# Reading an antibody interface on the DNA packaging protein NU1

An arginine on a short strand is the landmark of this site, offering both a positive charge and a long side chain to lean against. Nearby lie nonpolar residues, loops and helices bearing further charges. The target is the Lactobacillus prophage DNA packaging protein NU1, possibly just one domain of it, and the binder is an antibody Fv.

Target sequence: MNIVLSEEMQQELTDSLLHVVEDYLDSLQFESKEKQPFLGRKKAAEWFGVAPTTLDAWVKAGAPVAIVNGSRLYGKEPITQWLADHQITNDVSGK

Starting binder: VH: EVKLLESGGGLVKPGGSLKLSCTASGISLRKQWMSWVRQIPEKRLEWVASITNDDQTFYPDSVAGRFTISRDNVRNILYLQMSSLRSEDTALYYCAREFDFDYWGQGTLVTVSS VL: DIVMTQAAFSNPVTLGTSASISCRSTKSIQDDDGDNGLYWYLQKPGQSPQLLIYQLSNLASGVPNRFSSSGSGTDFTLRISRVEAEDVGVYYCAQEYKSRWTFGGGTKLEIK

A model of the two together, with the target as the first chain:
Amino acid sequence: MNIVLSEEMQQELTDSLLHVVEDYLDSLQFESKEKQPFLGRKKAAEWFGVAPTTLDAWVKAGAPVAIVNGSRLYGKEPITQWLADHQITNDVSGK
Amino acid sequence: EVKLLESGGGLVKPGGSLKLSCTASGISLRKQWMSWVRQIPEKRLEWVASITNDDQTFYPDSVAGRFTISRDNVRNILYLQMSSLRSEDTALYYCAREFDFDYWGQGTLVTVSS
Amino acid sequence: DIVMTQAAFSNPVTLGTSASISCRSTKSIQDDDGDNGLYWYLQKPGQSPQLLIYQLSNLASGVPNRFSSSGSGTDFTLRISRVEAEDVGVYYCAQEYKSRWTFGGGTKLEIK
């Protein structure tokens, strides 16, 4: 016994498959971003939970930035280490 | 208060060399992004050198191979070594904190004339 | 190789009214993250340049909020609401793209 789908049912099935594919592709993009060790300015600010202007202030205060072909890349680990090192540096009175 | 003070400008003949200095106070140049920007007498500003907090350097094509930016973190001095000078290098030379040029010195005048 | 173009003079304005200064680039200055590295500076007579606006629309420290900046791609505008006498000077735009800078030729603000 053969089952024949109506043209409307074929369209609905196609639309459903496209939604599934779109959802899967979105999840792959999210995982790829989570694995990147270096980010652009806006994404790095988002990663650290700060405004991009706060990230700018960190760089002015000495936070590391990698430069590749003129592009500025912000390393998750190097900046995390810089933040950890600066939690103590404002108190020099005990020298 | 941050202060930047340039020195070392003067009159030099074409083909000559000069080394400019920028003495910083109120900030440590260690791990700073610094630049030299010149102002040509009619009013145009032109970027001529940058040094990053990791000592990478950048230059426009107009000065590449002739100018070298460097710094002495112990003395807190930024330098611009200029060689093979041309008349079009005549300008007021500022040092400035890069990333957004939020601090500028008052400039030192370089005149290249025969 | 990105050229920033400004008119040499603004339209003269009456004190207390608004002024606009335009800046145009020969190429888009938008980076891979969508940021426009656009900056505005004021040079008052006899002084060094001072930063007004960084990264397109952010006011520098101490700059009154009557200054604002907008634009995208190749066309950018600085606006000054309620122009004051102390605003007289030359306004420069500048761009940063991949660690290279170019400046506009400057626009002199004229007051009637």
């Amino acid at each position: 016994m053969n089952i024949v789908l109506s043209e409307e049912m074929q369209q609905e099935l196609t639309d459903s498959l496209l939604h599934v594919v779109e959802d899967y592709l979105d999840s792959l993009q999210f995982e790829s971003k989570e694995k990147q060790p270096f980010l652009g300015r806006k994404k790095a600010a988002e990663w650290f939970g700060v405004a991009p202007t706060t990230l700018d202030a960190w760089v002015k205060a000495g936070a590391p930035v990698a430069i590749v072909n003129g592009s500025r890349l912000y390393g998750k680990e190097p900046i995390t280490q810089w933040l950890a090192d600066h939690q103590i540096t404002n108190d020099v009175s005990g020298k | 208060e941050v202060k930047l003070l340039e020195s070392g400008g003067g009159l030099v003949k074409p083909g000559g060399s000069l080394k400019l200095s920028c003495t910083a106070s109120g900030i440590s140049l260690r791990k700073q992004w610094m630049s030299w920007v010149r102002q040509i007498p009619e009013k145009r500003l032109e970027w001529v050198a940058s040094i990053t907090n990791d000592d990478q350097t950048f230059y426009p094509d107009s000065v590449a191979g002739r100018f070298t930016i460097s710094r002495d973190n112990v003395r807190n001095i930024l330098y611009l070594q200029m060689s093979s000078l041309r008349s079009e290098d005549t300008a007021l030379y500022y040092c400035a904190r890069e990333f957004d040029f939020d601090y500028w010195g008052q400039g030192t005048l370089v005149t290249v004339s025969s | 190789d990105i050229v920033m173009t400004q008119a040499a003079f603004s339209n003269p304005v009456t004190l207390g009214t608004s002024a606009s200064i335009s800046c145009r680039s020969t190429k888009s200055i938008q980076d891979d993250d969508g940021d426009n590295g656009l900056y505005w500076y004021l040079q008052k007579p006899g002084q060094s340049p001072q930063l007004l606006i960084y990264q397109l629309s952010n006011l520098a420290s101490g700059v009154p909020n009557r200054f604002s900046s907008s634009g995208s791609g190749t066309d950018f505008t600085l606006r000054i609401s309620r122009v004051e006498a102390e605003d007289v000077g030359v306004y420069y735009c500048a761009q940063e793209y991949k660690s290279r800078w170019t400046f506009g030729g400057g626009t002199k603000l004229e007051i009637k």

All structures and binding effects here come from computation, and none has been measured in a laboratory. Numbering runs sequentially along each chain and follows no antibody scheme. Binder residues are labelled heavy or light.

The landmark is target R72, which initially meets heavy W33, heavy F99 and light E96. Each round is compared with the reference, the best design so far.

## 1. Heavy R97D

As far as binding the target goes, heavy R97D in CDR-H3 is predicted to be detrimental. The arginine lies near the like charge of target K60, so an acid looks attractive, yet the variant cannot be placed reliably on the target. The arginine may support the loop's shape, although the contacts do not show this.

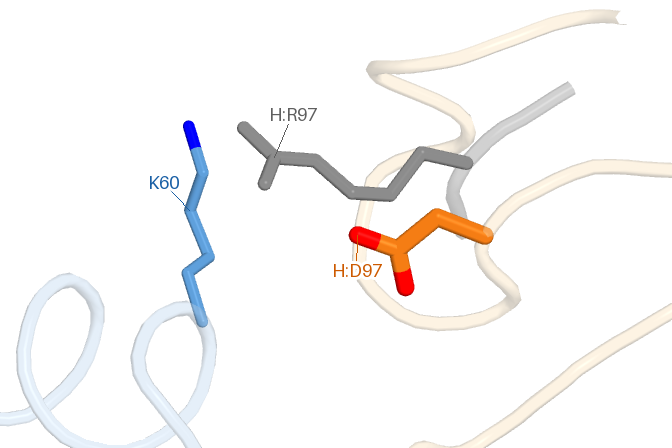
Heavy R97D beside target K60, with the old side chain gray, the new one orange and the target blue. Throughout, dashed lines are the polar contacts of just the one model drawn; the text goes by what most predictions agree on, which may be fewer bonds.

## 2. Heavy F99Y

In the heavy F99Y variant, the binder's modelled hold on the target is essentially unchanged. This CDR-H3 phenylalanine rests against target D56, V59 and R72. Tyrosine keeps those contacts, reaches K60 and hydrogen-bonds to D56 and Y74. The new bonds may only repay the cost of taking a hydroxyl out of water. Phenylalanine stays.

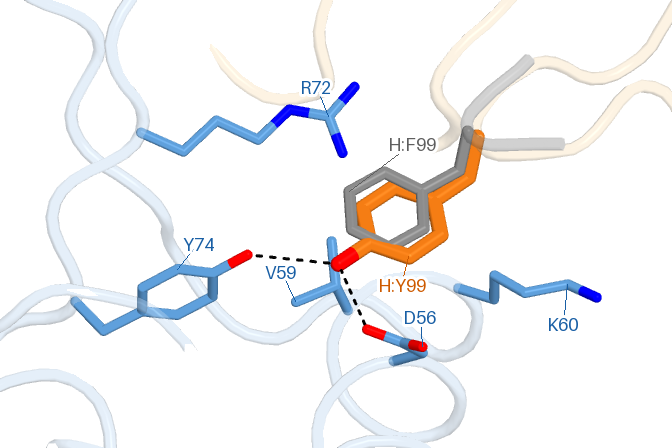
Heavy F99Y with target D56, V59, K60, R72 and Y74.

## 3. Heavy D54G; light G34A, D35S and Y54T

When it comes to heavy D54G with light G34A, D35S and Y54T, predicted binding stays about where it was. In CDR-L1, light S35 still touches target K42 but gives up the salt bridges to R41 and K42, while light A34, like the glycine, only grazes K42. In the framework, light T54 loosens the contact with target T53. Heavy position 54 in CDR-H2 remains uninvolved.

Meanwhile heavy E98 gains a salt bridge to target R72, so losses and gains may cancel. None of these replacements is kept.

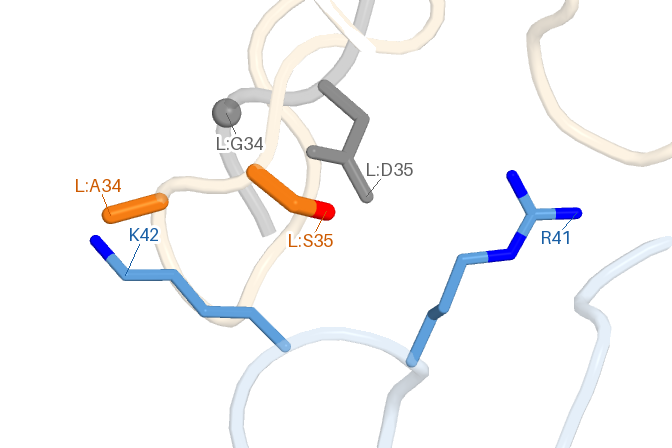
Light D35S and G34A near target R41 and K42.

## 4. Heavy K31L, F58R and D100E; light S99T

Once heavy K31L, F58R and D100E and light S99T are introduced, the design is expected to bind more weakly. No dependable complex emerges. In the reference, heavy K31 skims target G62, heavy F58 covers target I67, heavy D100 pairs with target K60, and light S99 bonds to target G70. Putting a charge against isoleucine is a plausible liability, but this round cannot separate the causes.

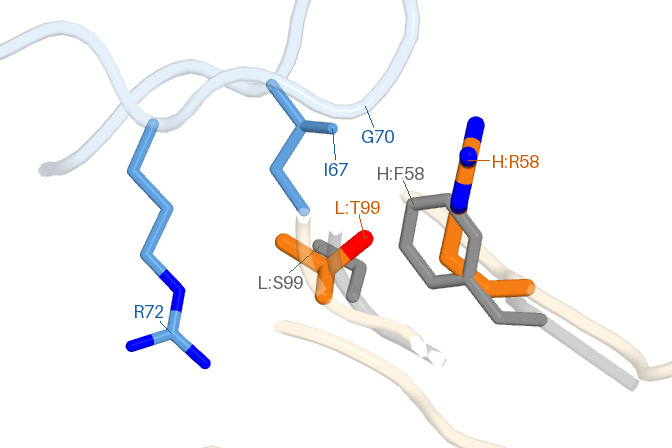
Light S99T and heavy F58R around target I67, G70 and R72.

## 5. Heavy R97E

The computed outcome of heavy R97E is a loss of engagement. Glutamate reaches farther than aspartate, but again no trustworthy arrangement with target K60 appears. Since both acids fare worse, reach is probably not the issue. CDR-H3 already carries heavy E98, D100 and D102, and its arginine may balance them.

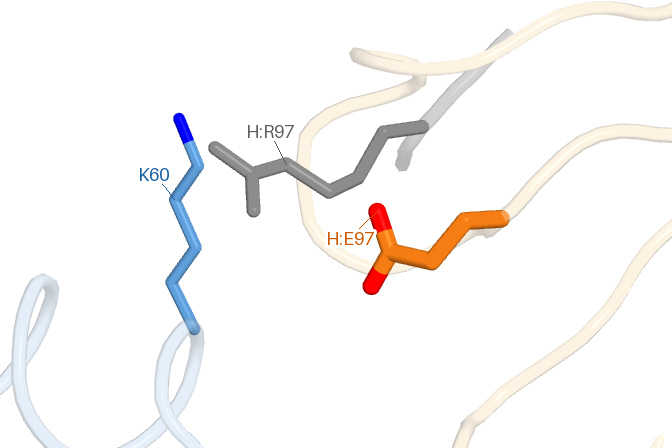
Heavy R97E next to target K60.

## 6. Heavy W33Y, N53Y and Q56R; light D35E

For predicted binding, heavy W33Y, N53Y and Q56R with light D35E are strongly detrimental. The binding geometry becomes uncertain. Heavy W33 in CDR-H1 had covered target V59, V65, I67 and R72. In CDR-H2, heavy N53 had bonded to the backbone of target A63, and heavy Q56 had touched I67. Added bulk and charge may crowd this largely nonpolar patch, though lengthening light D35 could also disturb its salt bridges.

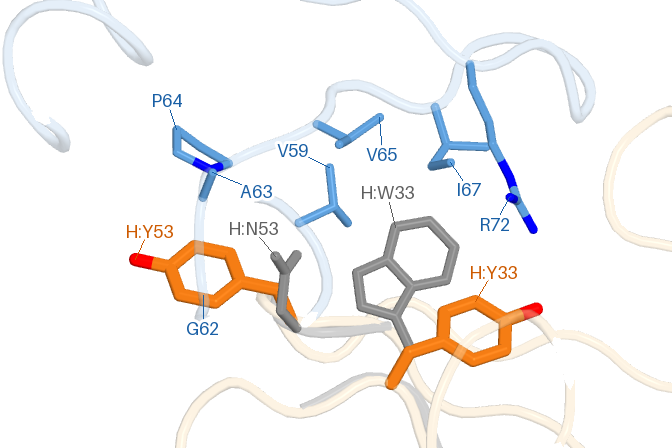
Heavy W33Y and N53Y, laid onto the earlier design's pose, near target V59, V65, I67 and R72.

## 7. Light S99G

In the light S99G variant, the predicted hold on the target is weaker. This CDR-L3 serine nestles against target G70 and hydrogen-bonds to its backbone, partly through its own main chain. With glycine, no reliable placement is found. Removing the side chain takes away a hydroxyl and adds flexibility, either of which could loosen the pairing.

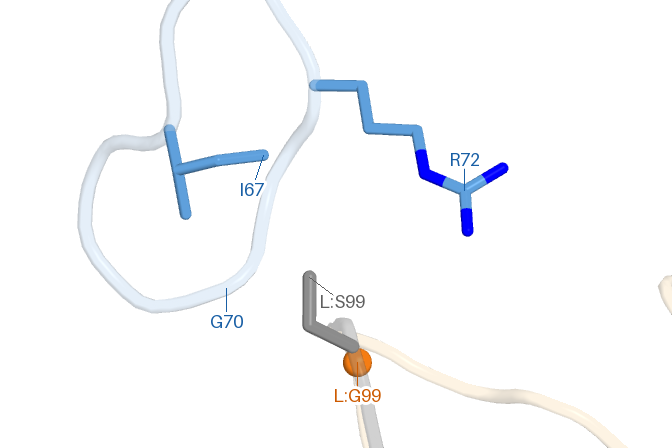
Light S99G with target I67, G70 and R72.

## 8. Heavy F99W

Now, when it comes to heavy F99W, modelled binding gets better. Tryptophan retains the contacts with target D56, V59 and R72 and extends to K60, although light D35 lets go of target K42. Tyrosine also reached K60 without benefit, so the likelier explanation is that the broader ring fills this space more fully. This variant becomes the reference.

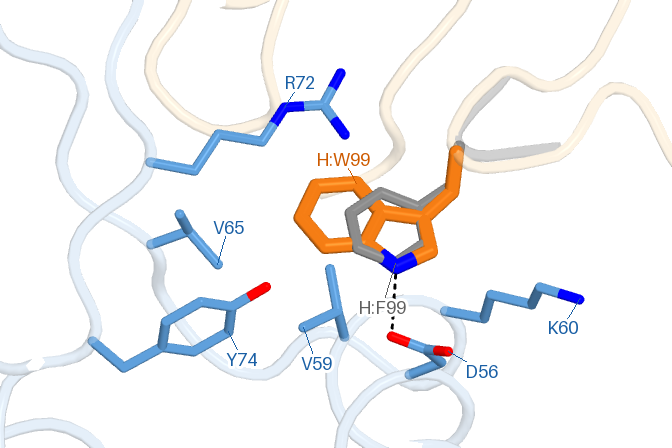
Heavy F99W among target D56, V59, K60, V65, R72 and Y74.

## 9. Heavy W33F

With heavy W33F introduced, the binder is predicted to be neither tighter nor weaker. The smaller ring keeps target I67, leaves V65 and R72, and touches V59. Its neighbors adjust: heavy T52 meets I67, heavy F58 meets G70, and heavy N53 shifts its backbone bond from A63 to V65. The patch appears to accept either ring, and the reference is retained.

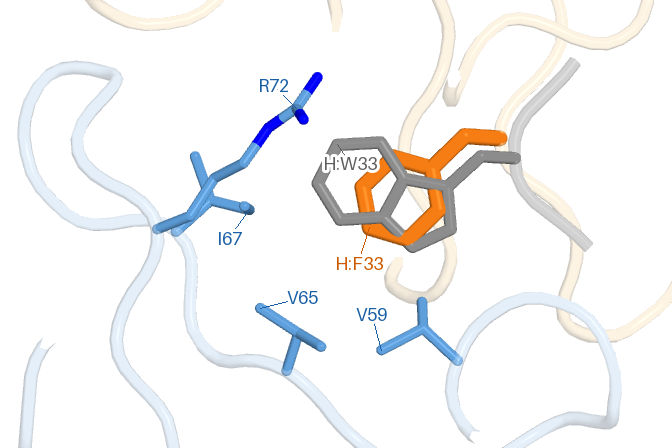
Heavy W33F against target V59, V65, I67 and R72.

## 10. Heavy E98G

The predicted outcome of heavy E98G is a large loss of engagement. This CDR-H3 glutamate has no lasting target contact in the reference, so direct contacts do not explain why the variant lacks a convincing complex. Glycine may make the loop too mobile to present the adjacent heavy W99.

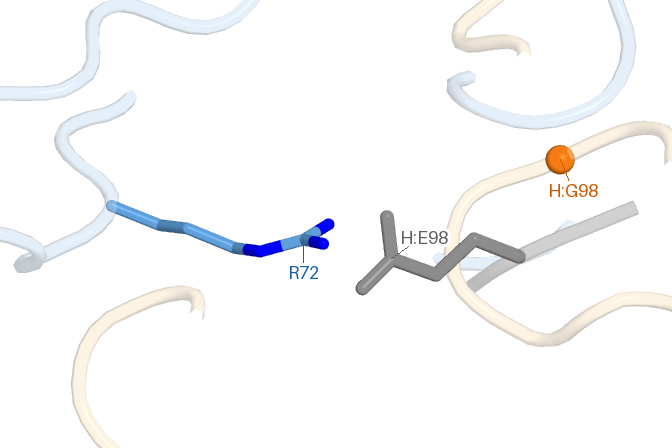
Heavy E98G near target R72.

## 11. Heavy Q32Y and W99L; light D35E and W101V

As far as computed binding goes, heavy Q32Y and W99L with light D35E and W101V are highly detrimental. The model cannot settle on a complex. Heavy Q32 had bonded to the backbone of target K60, and light D35 had paired with target R41. Light W101 had no regular target contact but may brace the binder internally. Trading the broad ring of heavy W99 for leucine is one suspect among several.

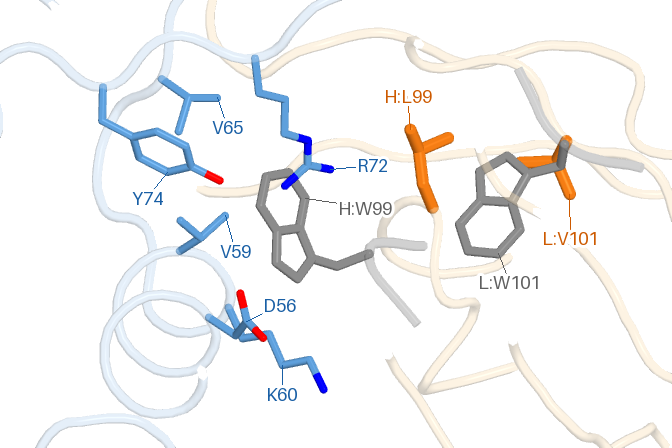
Heavy W99L and light W101V, with target D56, V59, K60 and R72.

## 12. Heavy W33E, Q56W and E98V; light Q55Y

In the variant with heavy W33E, Q56W and E98V and light Q55Y, the expected hold is much weaker. Its position on the target is unresolved. An acid replaces the ring over target V65 and I67, while large aromatics replace the glutamines touching target I67 and R41. Heavy E98 is lost too. Charge on a nonpolar surface and crowding are both possible causes.

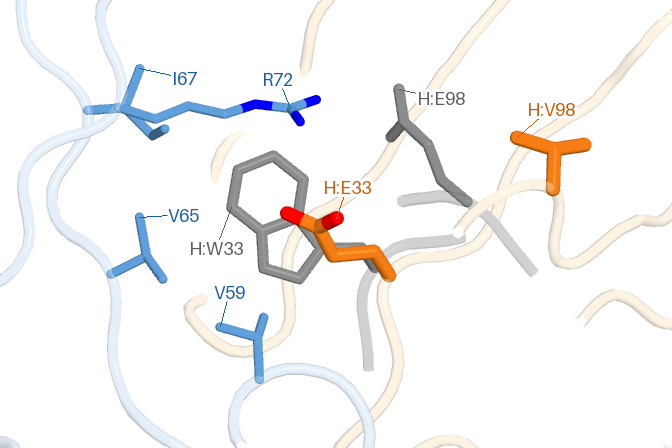
Heavy W33E and E98V, laid onto the earlier design's pose, near target V59, V65, I67 and R72.

## 13. Heavy R30S and W33F; light D33F and Y54I

When it comes to heavy R30S and W33F with light D33F and Y54I, predicted binding gets much better. In CDR-L1, light D33 had bonded to the backbone of target R41 and K42. Phenylalanine instead lies against target L39, G40 and L73, a surface that suits a nonpolar ring. Heavy F33 keeps only target I67, light I54 brushes target R41, T53 and D56, and heavy position 30 stays out of contact.

Elsewhere, heavy W99 gains a backbone hydrogen bond with target R72, while light D35 loses its salt bridge to R41 and heavy N53 its bond to A63. Heavy W33F alone was neutral, and light D33F is an appealing explanation, but no variant isolates it. All four replacements enter the reference.

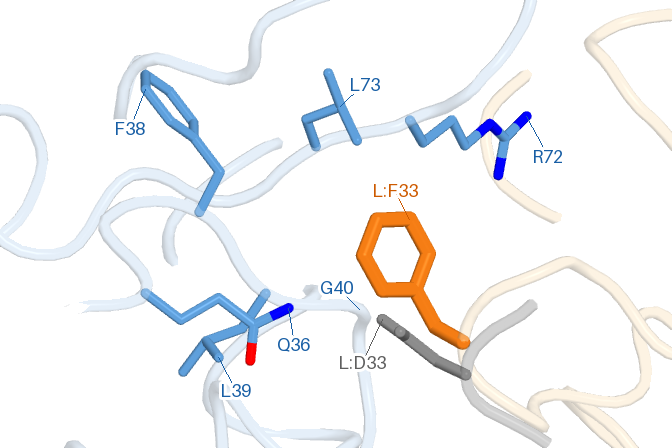
Light D33F near target F38, L39, G40 and L73, with the old binder laid onto the new pose.

## 14. Heavy E98G

Once heavy E98G is introduced into this reference, the design becomes a weaker binder in the model. Here the glutamate forms a salt bridge with target R72, whereas glycine merely grazes K60. Heavy W99 also loses its backbone bond to R72 and its contact with V65, and heavy R97 slips off K60. Together with round 10, this suggests that E98 organizes the loop as well as supplying charge.

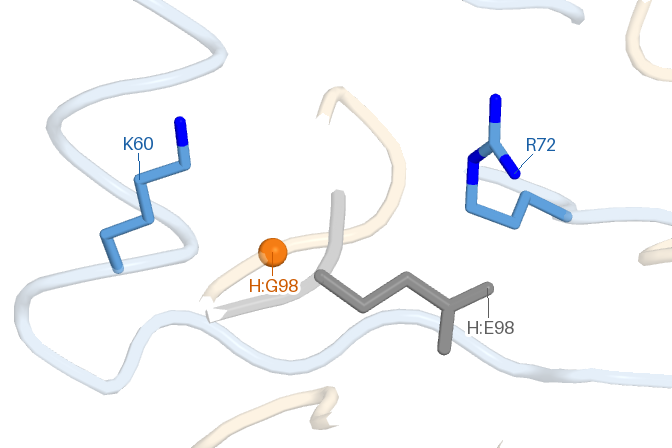
Heavy E98G with target K60 and R72.

## 15. Heavy D102P

The expected outcome of heavy D102P is a loss of engagement. Proline removes a CDR-H3 salt bridge to target K60 and makes no lasting contact itself. Heavy W99 withdraws from target D56, K60 and V65, and new contacts from heavy F33 to R72 and heavy N53 to V65 do not compensate. Both the missing charge and proline's constrained backbone may contribute.

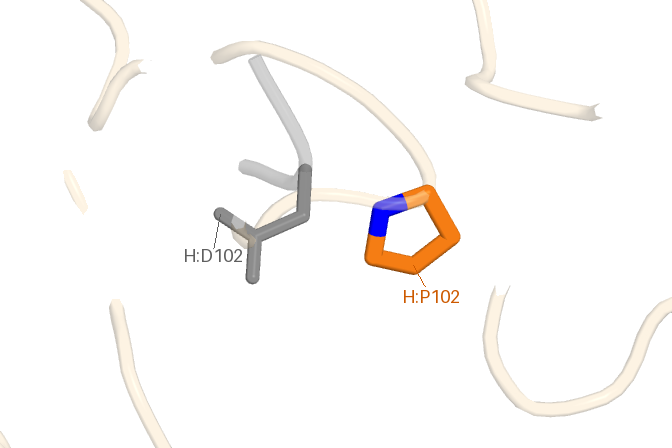
Heavy D102P, with the old binder laid onto the new pose and no target residue close enough to draw.

## 16. Light S99T

As far as binding the target goes, light S99T is predicted to be neutral. Threonine preserves serine's hydrogen bonds and close fit with target G70. Given the result with glycine, a small hydroxyl-bearing residue seems to suit this spot, and the extra methyl adds no evident benefit. Serine stays.

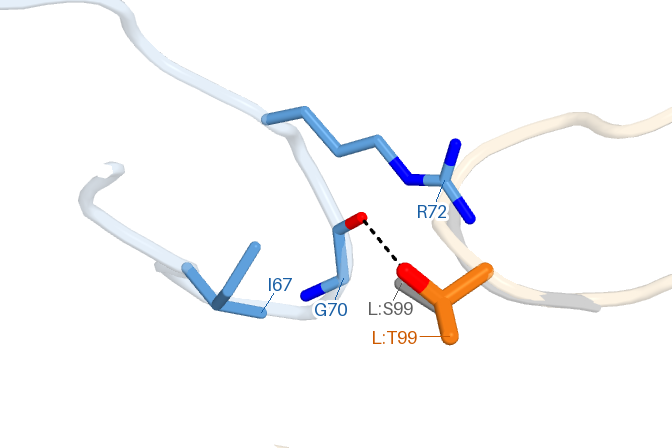
Light S99T beside target I67, G70 and R72.

## 17. Heavy Q56R and D100Y; light E96D and K98I

In the variant with heavy Q56R and D100Y and light E96D and K98I, the computed hold is far weaker. No credible complex is obtained. Heavy D100Y removes an acid paired with target K60, and light E96D shortens one paired with target R72. Heavy Q56 had bonded to the backbone of target I67, and light K98 had touched target G70. Disturbing both charged anchors may be costly, but the individual effects are unknown.

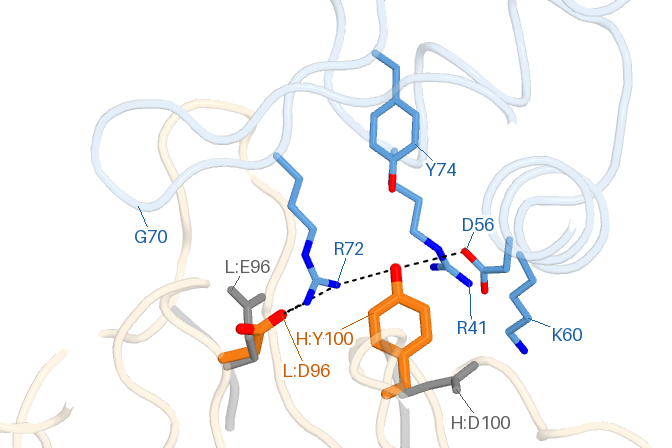
Heavy D100Y and light E96D, with target D56, K60, G70 and R72.

## 18. Heavy T52V

When it comes to heavy T52V in CDR-H2, predicted binding stays about where it was. Threonine and valine have similar branched shapes, and both rest against target I67. Shape seems to matter more here than the hydroxyl, and the replacement is not kept.

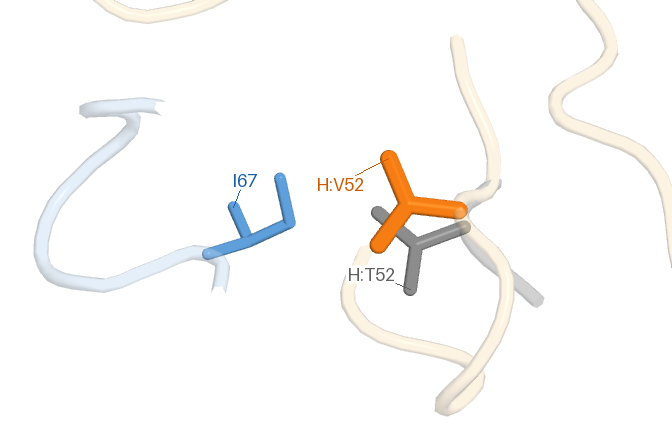
Heavy T52V against target I67.

## What the predictions favor

The best design comes from round 13 and carries heavy R30S, W33F and F99W with light D33F and Y54I. It is predicted to bind far better than the start, with a confidently modelled interface.

Final binder: VH: EVKLLESGGGLVKPGGSLKLSCTASGISLSKQFMSWVRQIPEKRLEWVASITNDDQTFYPDSVAGRFTISRDNVRNILYLQMSSLRSEDTALYYCAREWDFDYWGQGTLVTVSS VL: DIVMTQAAFSNPVTLGTSASISCRSTKSIQDDFGDNGLYWYLQKPGQSPQLLIIQLSNLASGVPNRFSSSGSGTDFTLRISRVEAEDVGVYYCAQEYKSRWTFGGGTKLEIK

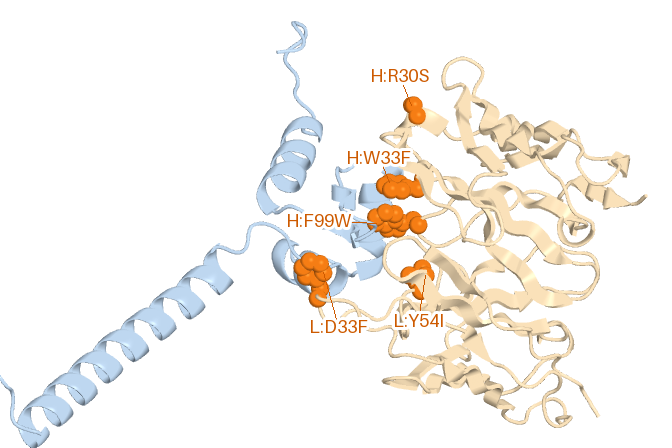
The whole final complex, with the target pale blue, the binder pale orange and side chains that differ from the start as orange spheres.

At the center, the predictions favor tryptophan at heavy 99, spanning target D56, V59, K60, V65, R72 and Y74. Acids surround it: heavy E98 and light E96 pair with target R72, and heavy D100 and D102 with target K60. Heavy R97 is preferred over either acid despite the nearby like charge.

Target I67 accepts an aromatic ring at heavy 33 and threonine or valine at heavy 52, with heavy Q56 and F58 alongside. Target G70 favors serine or threonine at light 99. Phenylalanine at light 33 covers target L39, G40 and L73, though its benefit is seen only in combination.

The predictions argue against glycine at heavy 98 or light 99, proline at heavy 102 and acids at heavy 97. More tentatively, since the evidence comes from combined replacements, they discourage new charges around target I67 and weakening the acids that hold target K60 and R72.